# Designing a minibinder against a Cuscuta europaea helicase

An exposed β-strand edge poses a two-part chemical problem. Its backbone offers hydrogen bonds to a partner in the right register, while the greasy side chains around it need covering without trapping nearby charges away from water. Here that edge belongs to an ATP-dependent DNA helicase from Cuscuta europaea, and the partner is a 65-residue minibinder.

Target sequence: MPVVEHIDDERVVDALAREEIQYDKEELSSQLMQLLPSLTTEQKEIYDCVINAISTDQGGVYFVHGFGGSGKTFLWNTLAASVRSRGEVLVNVASSGIASLLLPGGRTSHSRFSIPLSIAENSTCNIKRGSPKSRLLIATKLIIWDEAPMTHKYCFEALDKTLRDICSYVNPKNEELPFGGKIVVL

Starting binder: MRKLTEEEKEKRRKKLEKFKKRMLEKGFEEPEVLESEDEVILFAKAKTFSEFDVLLKVYNEVMKQ

In silico complex, binder last:
């Protein structure tokens, strides 16, 4: 395989991105083959919609809310396996620390996105262009945000502004898209 | 995980159909209430941040009682 050059010179800058692509793609492909047939028709509809959105790079926010305990987690794990088996970056966050511990590779939304603790209407995330977090978010193909409705709307506004700014560096059209054109599932 | 009773499914369906109705009133084209033996799910898409903001407001009105 490709891994091209070792990243000694970029170790600090790319550590976050490396963490998110270090998964065993063959193992995840095998897991995905086991998970896909187990999706219900309803879960498969959501799965297909999100995967198509990623493939066509059209952006958008997908809201999934239900009362079936483990069904949402199963869907999240299936989406994660799909994205990661392709070698693509997934950001998997939750609004609470407890929920984040249940996510493979999960972090709190505040930690991952550097959302200010003292949030206000005009707040942005503490993420500088060119930083490791900025590069991680640019590389991200899907954001899964568990328990998102428990978060103050100013946090979503801060992330939206920050992603539009960061991602417009890559393609100016991203400034016009919600969350800089990232697919967000919550 | 156990199967939902019909009473549990009806309660969840009623609440999520109310959520869907409020979203339709706000101009969303895509809200769906999806139901299986074990769960009832609302699935919706927001194409802009403004639509997402509306979705969250509706959520707070309906789901956080």
């Amino acid at each position: 395989m490709p891994v091209v050059e070792h990243i000694d010179d970029e170790r600090v800058v790319d550590a976050l991105a490396r963490e998110e692509i270090q998964y065993d793609k063959e193992e995840l492909s095998s897991q995905l083959m086991q998970l896909l047939p187990s999706l219900t028709t309803e879960q498969k509809e959501i799965y297909d919609c999100v995967i198509n959105a990623i493939s066509t790079d059209q952006g958008g926010v997908y809201f999934v809310h239900g009362f079936g305990g483990s069904g949402k987690t199963f869907l999240w794990n299936t989406l994660a396996a799909s994205v990661r088996s392709r070698g693509e970056v997934l950001v998997n966050v939750a609004s609470s620390g407890i929920a984040s511990l249940l996510l493979p590779g999960g972090r709190t939304s505040h930690s991952r996105f550097s959302i200010p603790l003292s949030i206000a209407e005009n707040s942005t995330c503490n993420i500088k262009r060119g930083s490791p977090k900025s590069r991680l978010l640019i590389a991200t193909k899907l954001i899964i945000w568990d328990e998102a409705p428990m978060t103050h709307k100013y946090c979503f506004e801060a992330l939206d502004k920050t992603l539009r700014d960061i991602c417009s560096y890559v393609n100016p059209k991203n400034e016009e898209l919600p969350f800089g054109g990232k697919i967000v599932v919550l | 995980m156990r199967k939902l009773t019909e009473e549990e499914k009806e309660k969840r369906r009623k609440k999520l159909e109310k959520f869907k109705k409020r979203m339709l009133e706000k101009g969303f084209e895509e809200p769906e209430v999806l139901e299986s033996e074990d769960e009832v799910i609302l699935f919706a898409k927001a194409k802009t941040f403004s639509e997402f903001d509306v979705l969250l407001k509706v959520y707070n009105e309906v789901m956080k009682q």

The binder lays its second strand along target V61 to H65, with its second helix over target F63, F156 and F179 and its first helix near target F67. All structures and outcomes here are computed predictions about the interface, not measurements. Each mutant is compared with the parent sequence, meaning the best design so far.

## L42→I, F43→Y and A46→G

What happens to predicted binding with L42→I, F43→Y and A46→G is that it drops sharply. All three sit on the binder's pairing strand. In the parent, L42 and A46 make backbone hydrogen bonds to target H65 and V61, and F43 nestles among target I46, C49, Y62 and V64.

The mutant cannot be placed reliably on the target, so there are no new contacts to read. Glycine may loosen the strand, or tyrosine may bury a hydroxyl in a greasy spot.

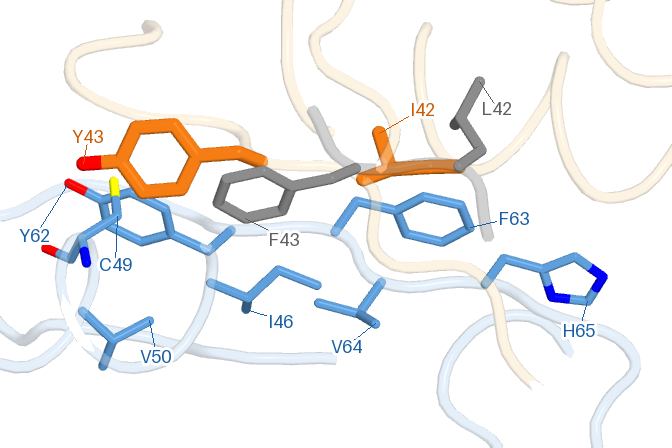
F43→Y and L42→I, overlaid on the parent's pose near target I46, C49 and Y62 to H65, with old side chains gray, new ones orange and target residues blue. Throughout, dashed lines are the polar contacts of just the one model drawn; some don't hold up in repeat predictions, and the text doesn't count them.

## R12→L, A44→S and L56→K

There is reason to expect that R12→L, A44→S and L56→K together make binding weaker. Binder L12 still touches target F67, and S44 keeps its backbone bond to target F63. On the second helix, K56 retains leucine's contact with target F156, reaches P149 and bonds to the backbone of target T151. That bond may not repay the cost of putting a charge against nonpolar surface, though the other substitutions could contribute.

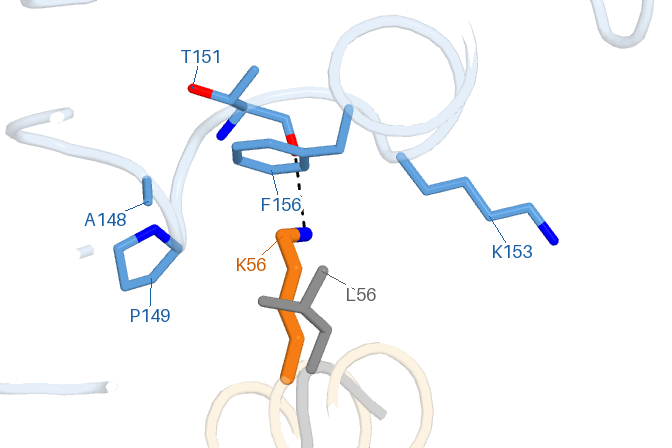
L56→K beside target P149, T151, K153 and F156.

## F19→M, E32→F and L42→A

With F19→M, E32→F and L42→A, the predicted grip on the target is far looser than before. Binder M19 still meets target F63. F32 removes a negative charge near target E45 but finds no lasting contact. A42 keeps the backbone bond to target H65 yet no longer reaches F63, which suggests that strand pairing needs side-chain packing to support it.

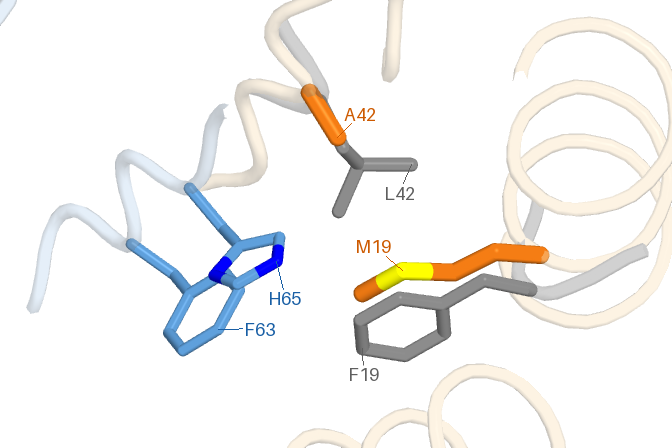
L42→A and F19→M near target F63 and H65.

## L16→Y

Per the calculations, L16→Y appears to boost binding. Leucine on the binder's first helix simply rests against target F67. Tyrosine instead lies against target H65 and hydrogen-bonds to both its side chain and its backbone, while binder R12 gains a bond to the backbone of target G66.

A ring tipped with a hydroxyl seems well suited to the end of the target strand, where packing surface and polar groups sit together. This mutant becomes the parent sequence.

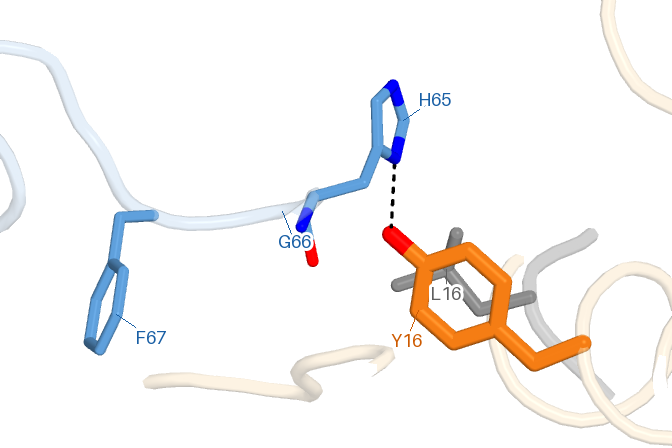
L16→Y beside target H65, G66 and F67.

## V40→I

Under V40→I, the modelled interface becomes neither stronger nor weaker. Both side chains, on the binder's second strand, only graze target H65 and G66, so the extra carbon apparently has nothing to fill. The parent keeps V40.

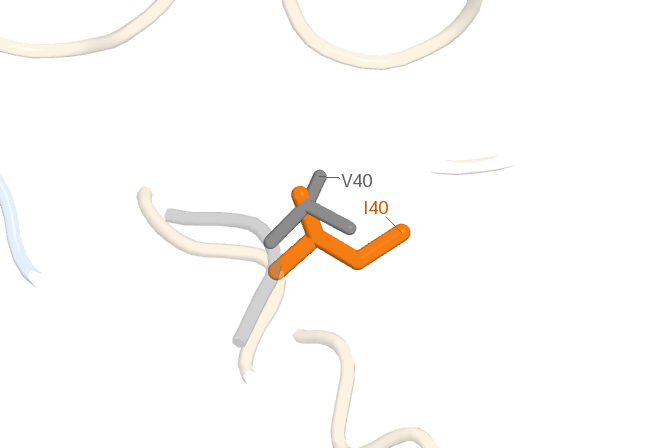
V40→I, with no target residue close enough to be drawn.

## E35→F, F49→I and L56→Q

With E35→F, F49→I and L56→Q, predicted binding goes down steeply. Binder position 35 only brushes target E42 either way, and I49 keeps phenylalanine's contacts with target F156, E157, D160 and F179. Q56, however, largely gives up leucine's packing against target F156, and binder Y16 loses its bond to the target H65 backbone. A polar residue at 56 is again a plausible culprit, though it is not tested alone.

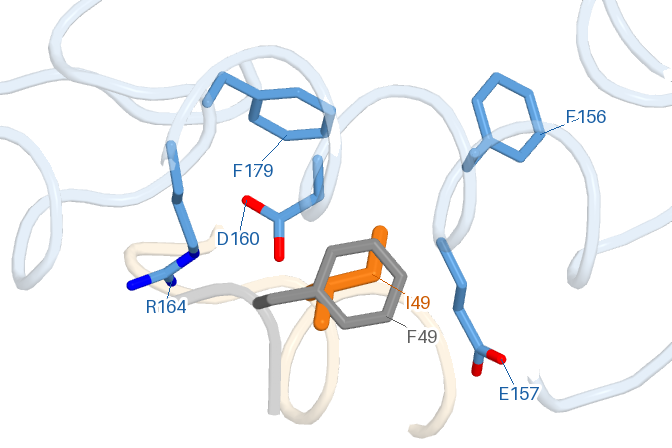
F49→I among target F156, E157, D160 and F179.

## S36→N and D38→Y

S36→N and D38→Y are expected to make binding stronger. Serine on the binder's first strand hardly reaches target E42, whereas the longer asparagine packs against it and hydrogen-bonds to both E42 and target T40. In the binder's loop, Y38 replaces an aspartate with no steady contact and only skims target G68. Binder E39 also gains bonds to target T40 and Q43.

The benefit probably comes from this polar network at the start of the target helix, although removing a negative charge may help too. Both substitutions enter the parent sequence.

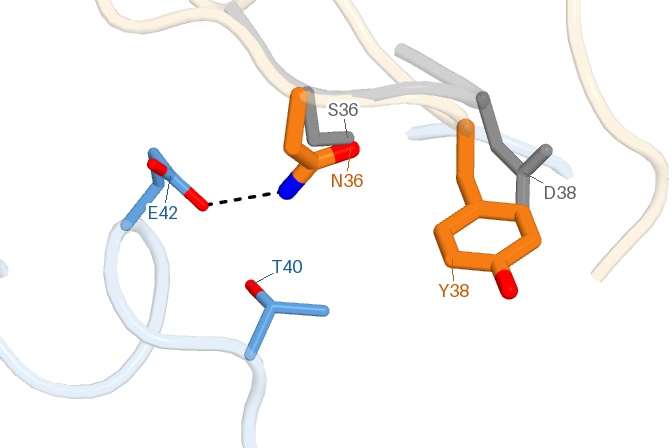
S36→N and D38→Y near target T40 and E42.

## Y16→T, Y38→L and A44→L

The mutant carrying Y16→T, Y38→L and A44→L has a much looser predicted hold on the target. Threonine is too short to keep tyrosine's bond and packing with target H65, and binder position 38 stays peripheral. L44 adds contact with target F63, but binder L56 loses its own, hinting at crowding. Given the earlier gain from Y16, its removal likely explains part of the drop.

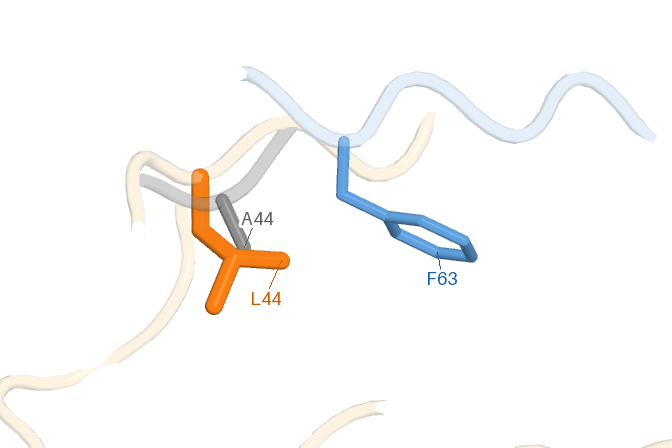
A44→L against target F63.

## E39→R, L42→R and A46→V

Per the modelling, E39→R, L42→R and A46→V appear to compromise binding severely. Binder R39 abandons glutamate's hydrogen bonds to target T40 and Q43. R42 and V46 keep their backbone pairing and add packing against target H65 and V61, respectively, but binder Y16 loses its bond to H65. The bulky, charged arginines may disturb this end of the interface, though their effects cannot be separated.

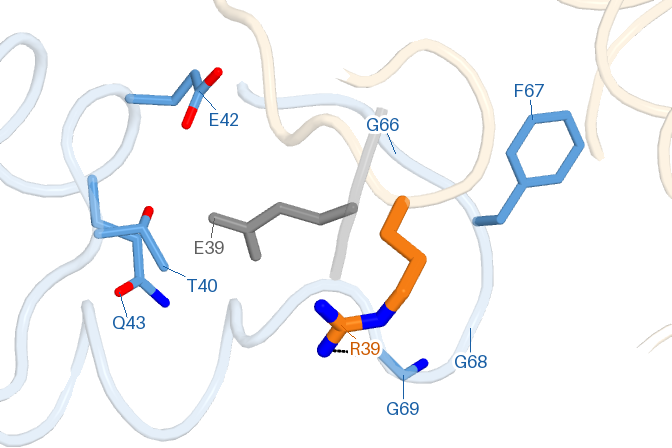
E39→R near target T40, E42, Q43 and the G66 to G69 loop.

## F49→L and F52→Y

Under F49→L and F52→Y, the interface is predicted to weaken. The parent's two phenylalanines, on the second helix, cover a patch around target F156 and F179. L49 shifts toward target R164 and E176. Y52 keeps target V61 and F179 and adds P178, but loses F156 and L186. Binder L56 also loses target F63 and F156, so the helix seems to sit less well, perhaps to accommodate the new hydroxyl.

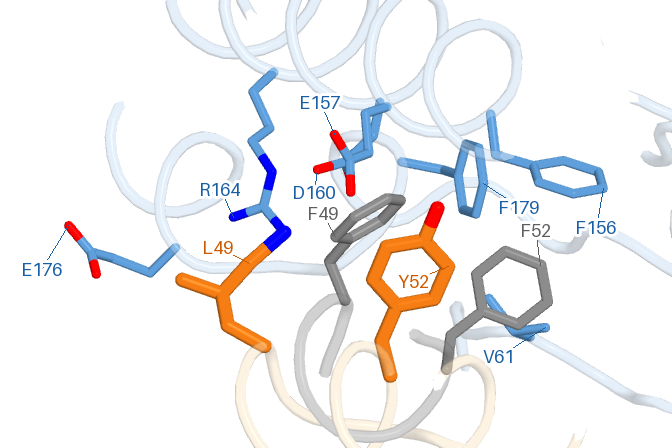
F49→L and F52→Y near target V61, F156, R164, E176 and F179.

## L42→V and Y59→K

What happens to computed binding with L42→V and Y59→K is that it falls. Binder V42 preserves the strand pairing and packs against target H65. Y59, on the second helix, spans target F63, H65 and P149 and hydrogen-bonds to H65, while lysine keeps only the F63 contact. A charged group is probably a poor cover for this aromatic surface, though valine may share the blame.

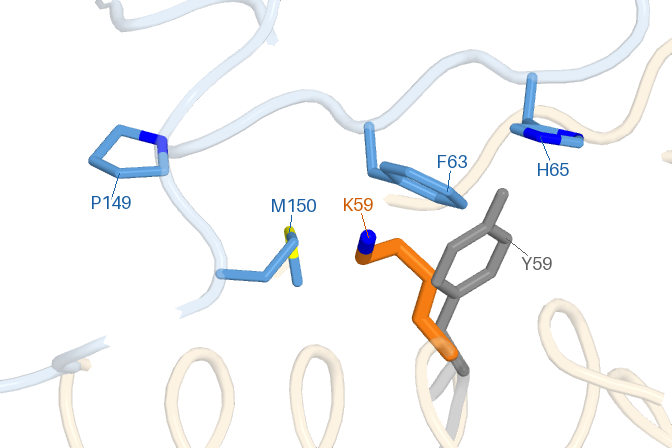
Y59→K near target F63, H65 and P149.

## F49→I, F52→L and Y59→M

There is reason to expect stronger binding from F49→I, F52→L and Y59→M. Binder I49 and L52 both let go of target F156, but I49 keeps target E157, D160 and F179, and L52 keeps V61, F179 and L186. M59 covers target F63 and H65 without tyrosine's hydrogen bond, and binder Y16 regains its bond to the H65 backbone.

The contacts alone do not explain the gain; slimmer nonpolar side chains may let the helix settle more comfortably. The result also suggests that I49 was not the main trouble in its earlier combination. All three substitutions carry forward.

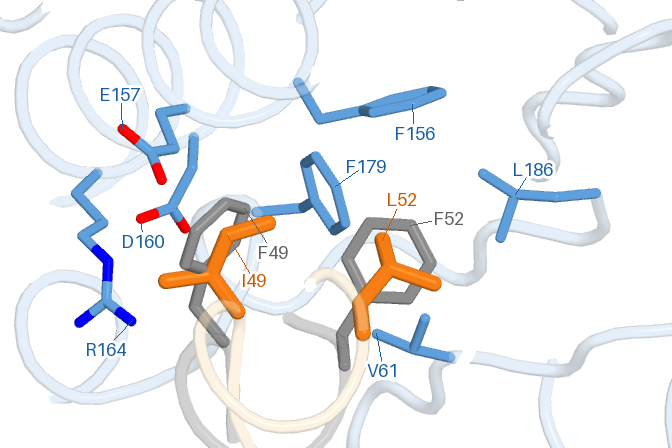
F49→I and F52→L near target V61, F156, F179 and L186.

## R12→Q, E32→K and A46→L

With R12→Q, E32→K and A46→L, the predicted grip is no tighter or looser than before. Binder Q12 touches target F67 as arginine does, and L46 keeps alanine's bond and packing with target V61. K32 turns a like-charge pairing with target E45 into a salt bridge, yet there is no net gain, perhaps because water screens such charges. The parent is unchanged.

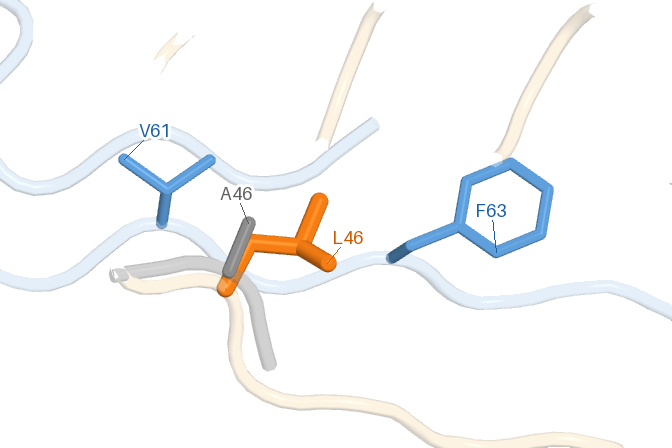
A46→L near target V61 and F63.

## K15→I

Per the prediction, K15→I appears to be neutral. Both residues, on the binder's first helix, lean on target F67, and lysine's carbon chain presumably already supplies the useful packing. K15 stays.

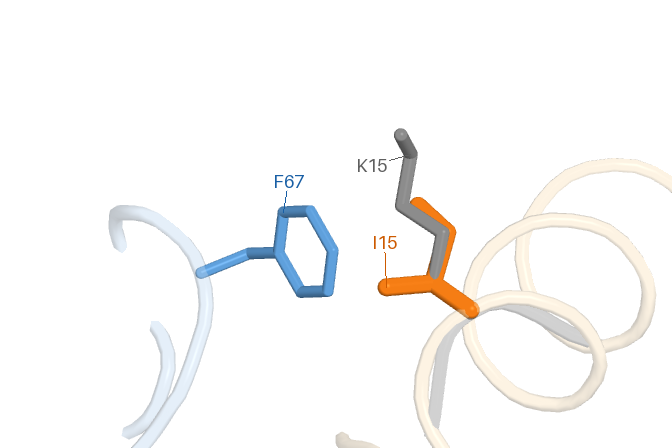
K15→I against target F67.

## L34→M, E39→A and I41→M

Under L34→M, E39→A and I41→M, the modelled interface stays about as strong. Binder M34 matches leucine's contacts with target E42, E45 and I46, and position 41 remains only lightly engaged. A39 trades the bonds to target T40 and Q43 for contact with target S70. Those bonds therefore look dispensable, and their loss alone is unlikely to explain the earlier drop in the R39 mutant. The parent stands.

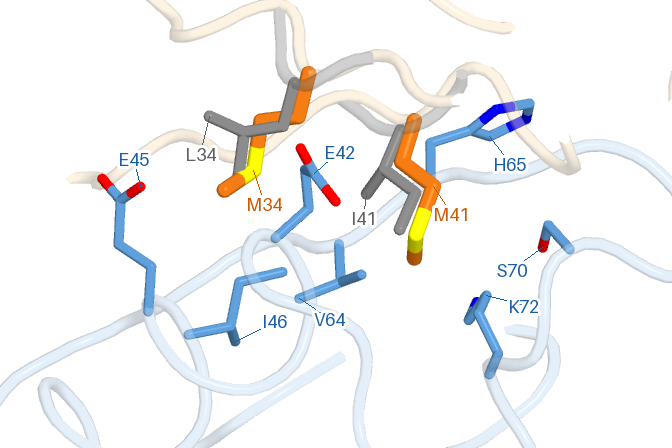
L34→M and I41→M near target E42, E45, I46, V64 and H65.

## What the target wants

The best design carries L16→Y, S36→N, D38→Y, F49→I, F52→L and Y59→M. It has a confidently modelled interface and is predicted to bind far better than the start.

Final binder: MRKLTEEEKEKRRKKYEKFKKRMLEKGFEEPEVLENEYEVILFAKAKTISELDVLLKVMNEVMKQ

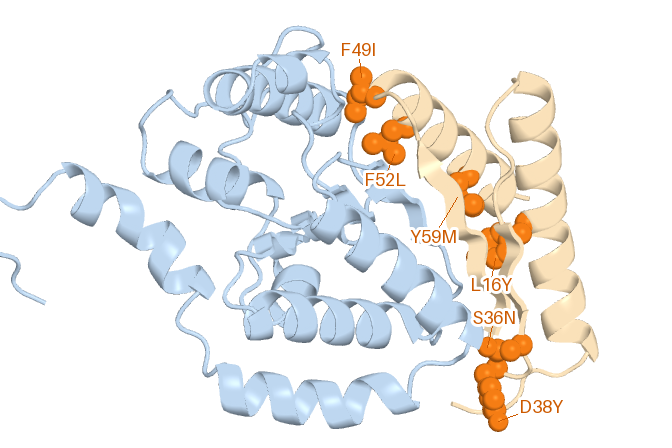
The final complex, with the target pale blue, the binder pale orange and side chains that differ from the start as orange spheres.

The predictions favor a strand that pairs binder positions 42, 44 and 46 with target H65, F63 and V61, supported by leucine at 42, phenylalanine at 43 and alanine at 44. At one end, they favor tyrosine at binder 16 to bond with target H65, and asparagine at 36, tested only alongside Y38, to bond with target T40 and E42.

On the binder's second helix, they favor nonpolar, non-aromatic side chains: I49, L52, L56 and M59, which together cover target F179, L186, F156 and F63. Binder positions 15 and 40 tolerate isoleucine, and 12, 32, 34, 39 and 41 show some latitude.

The changes to avoid, all inferred from combined substitutions, are polar or charged residues at binder 56, lysine at 59, tyrosine at 52, loss of Y16, and glycine or arginine in the pairing strand.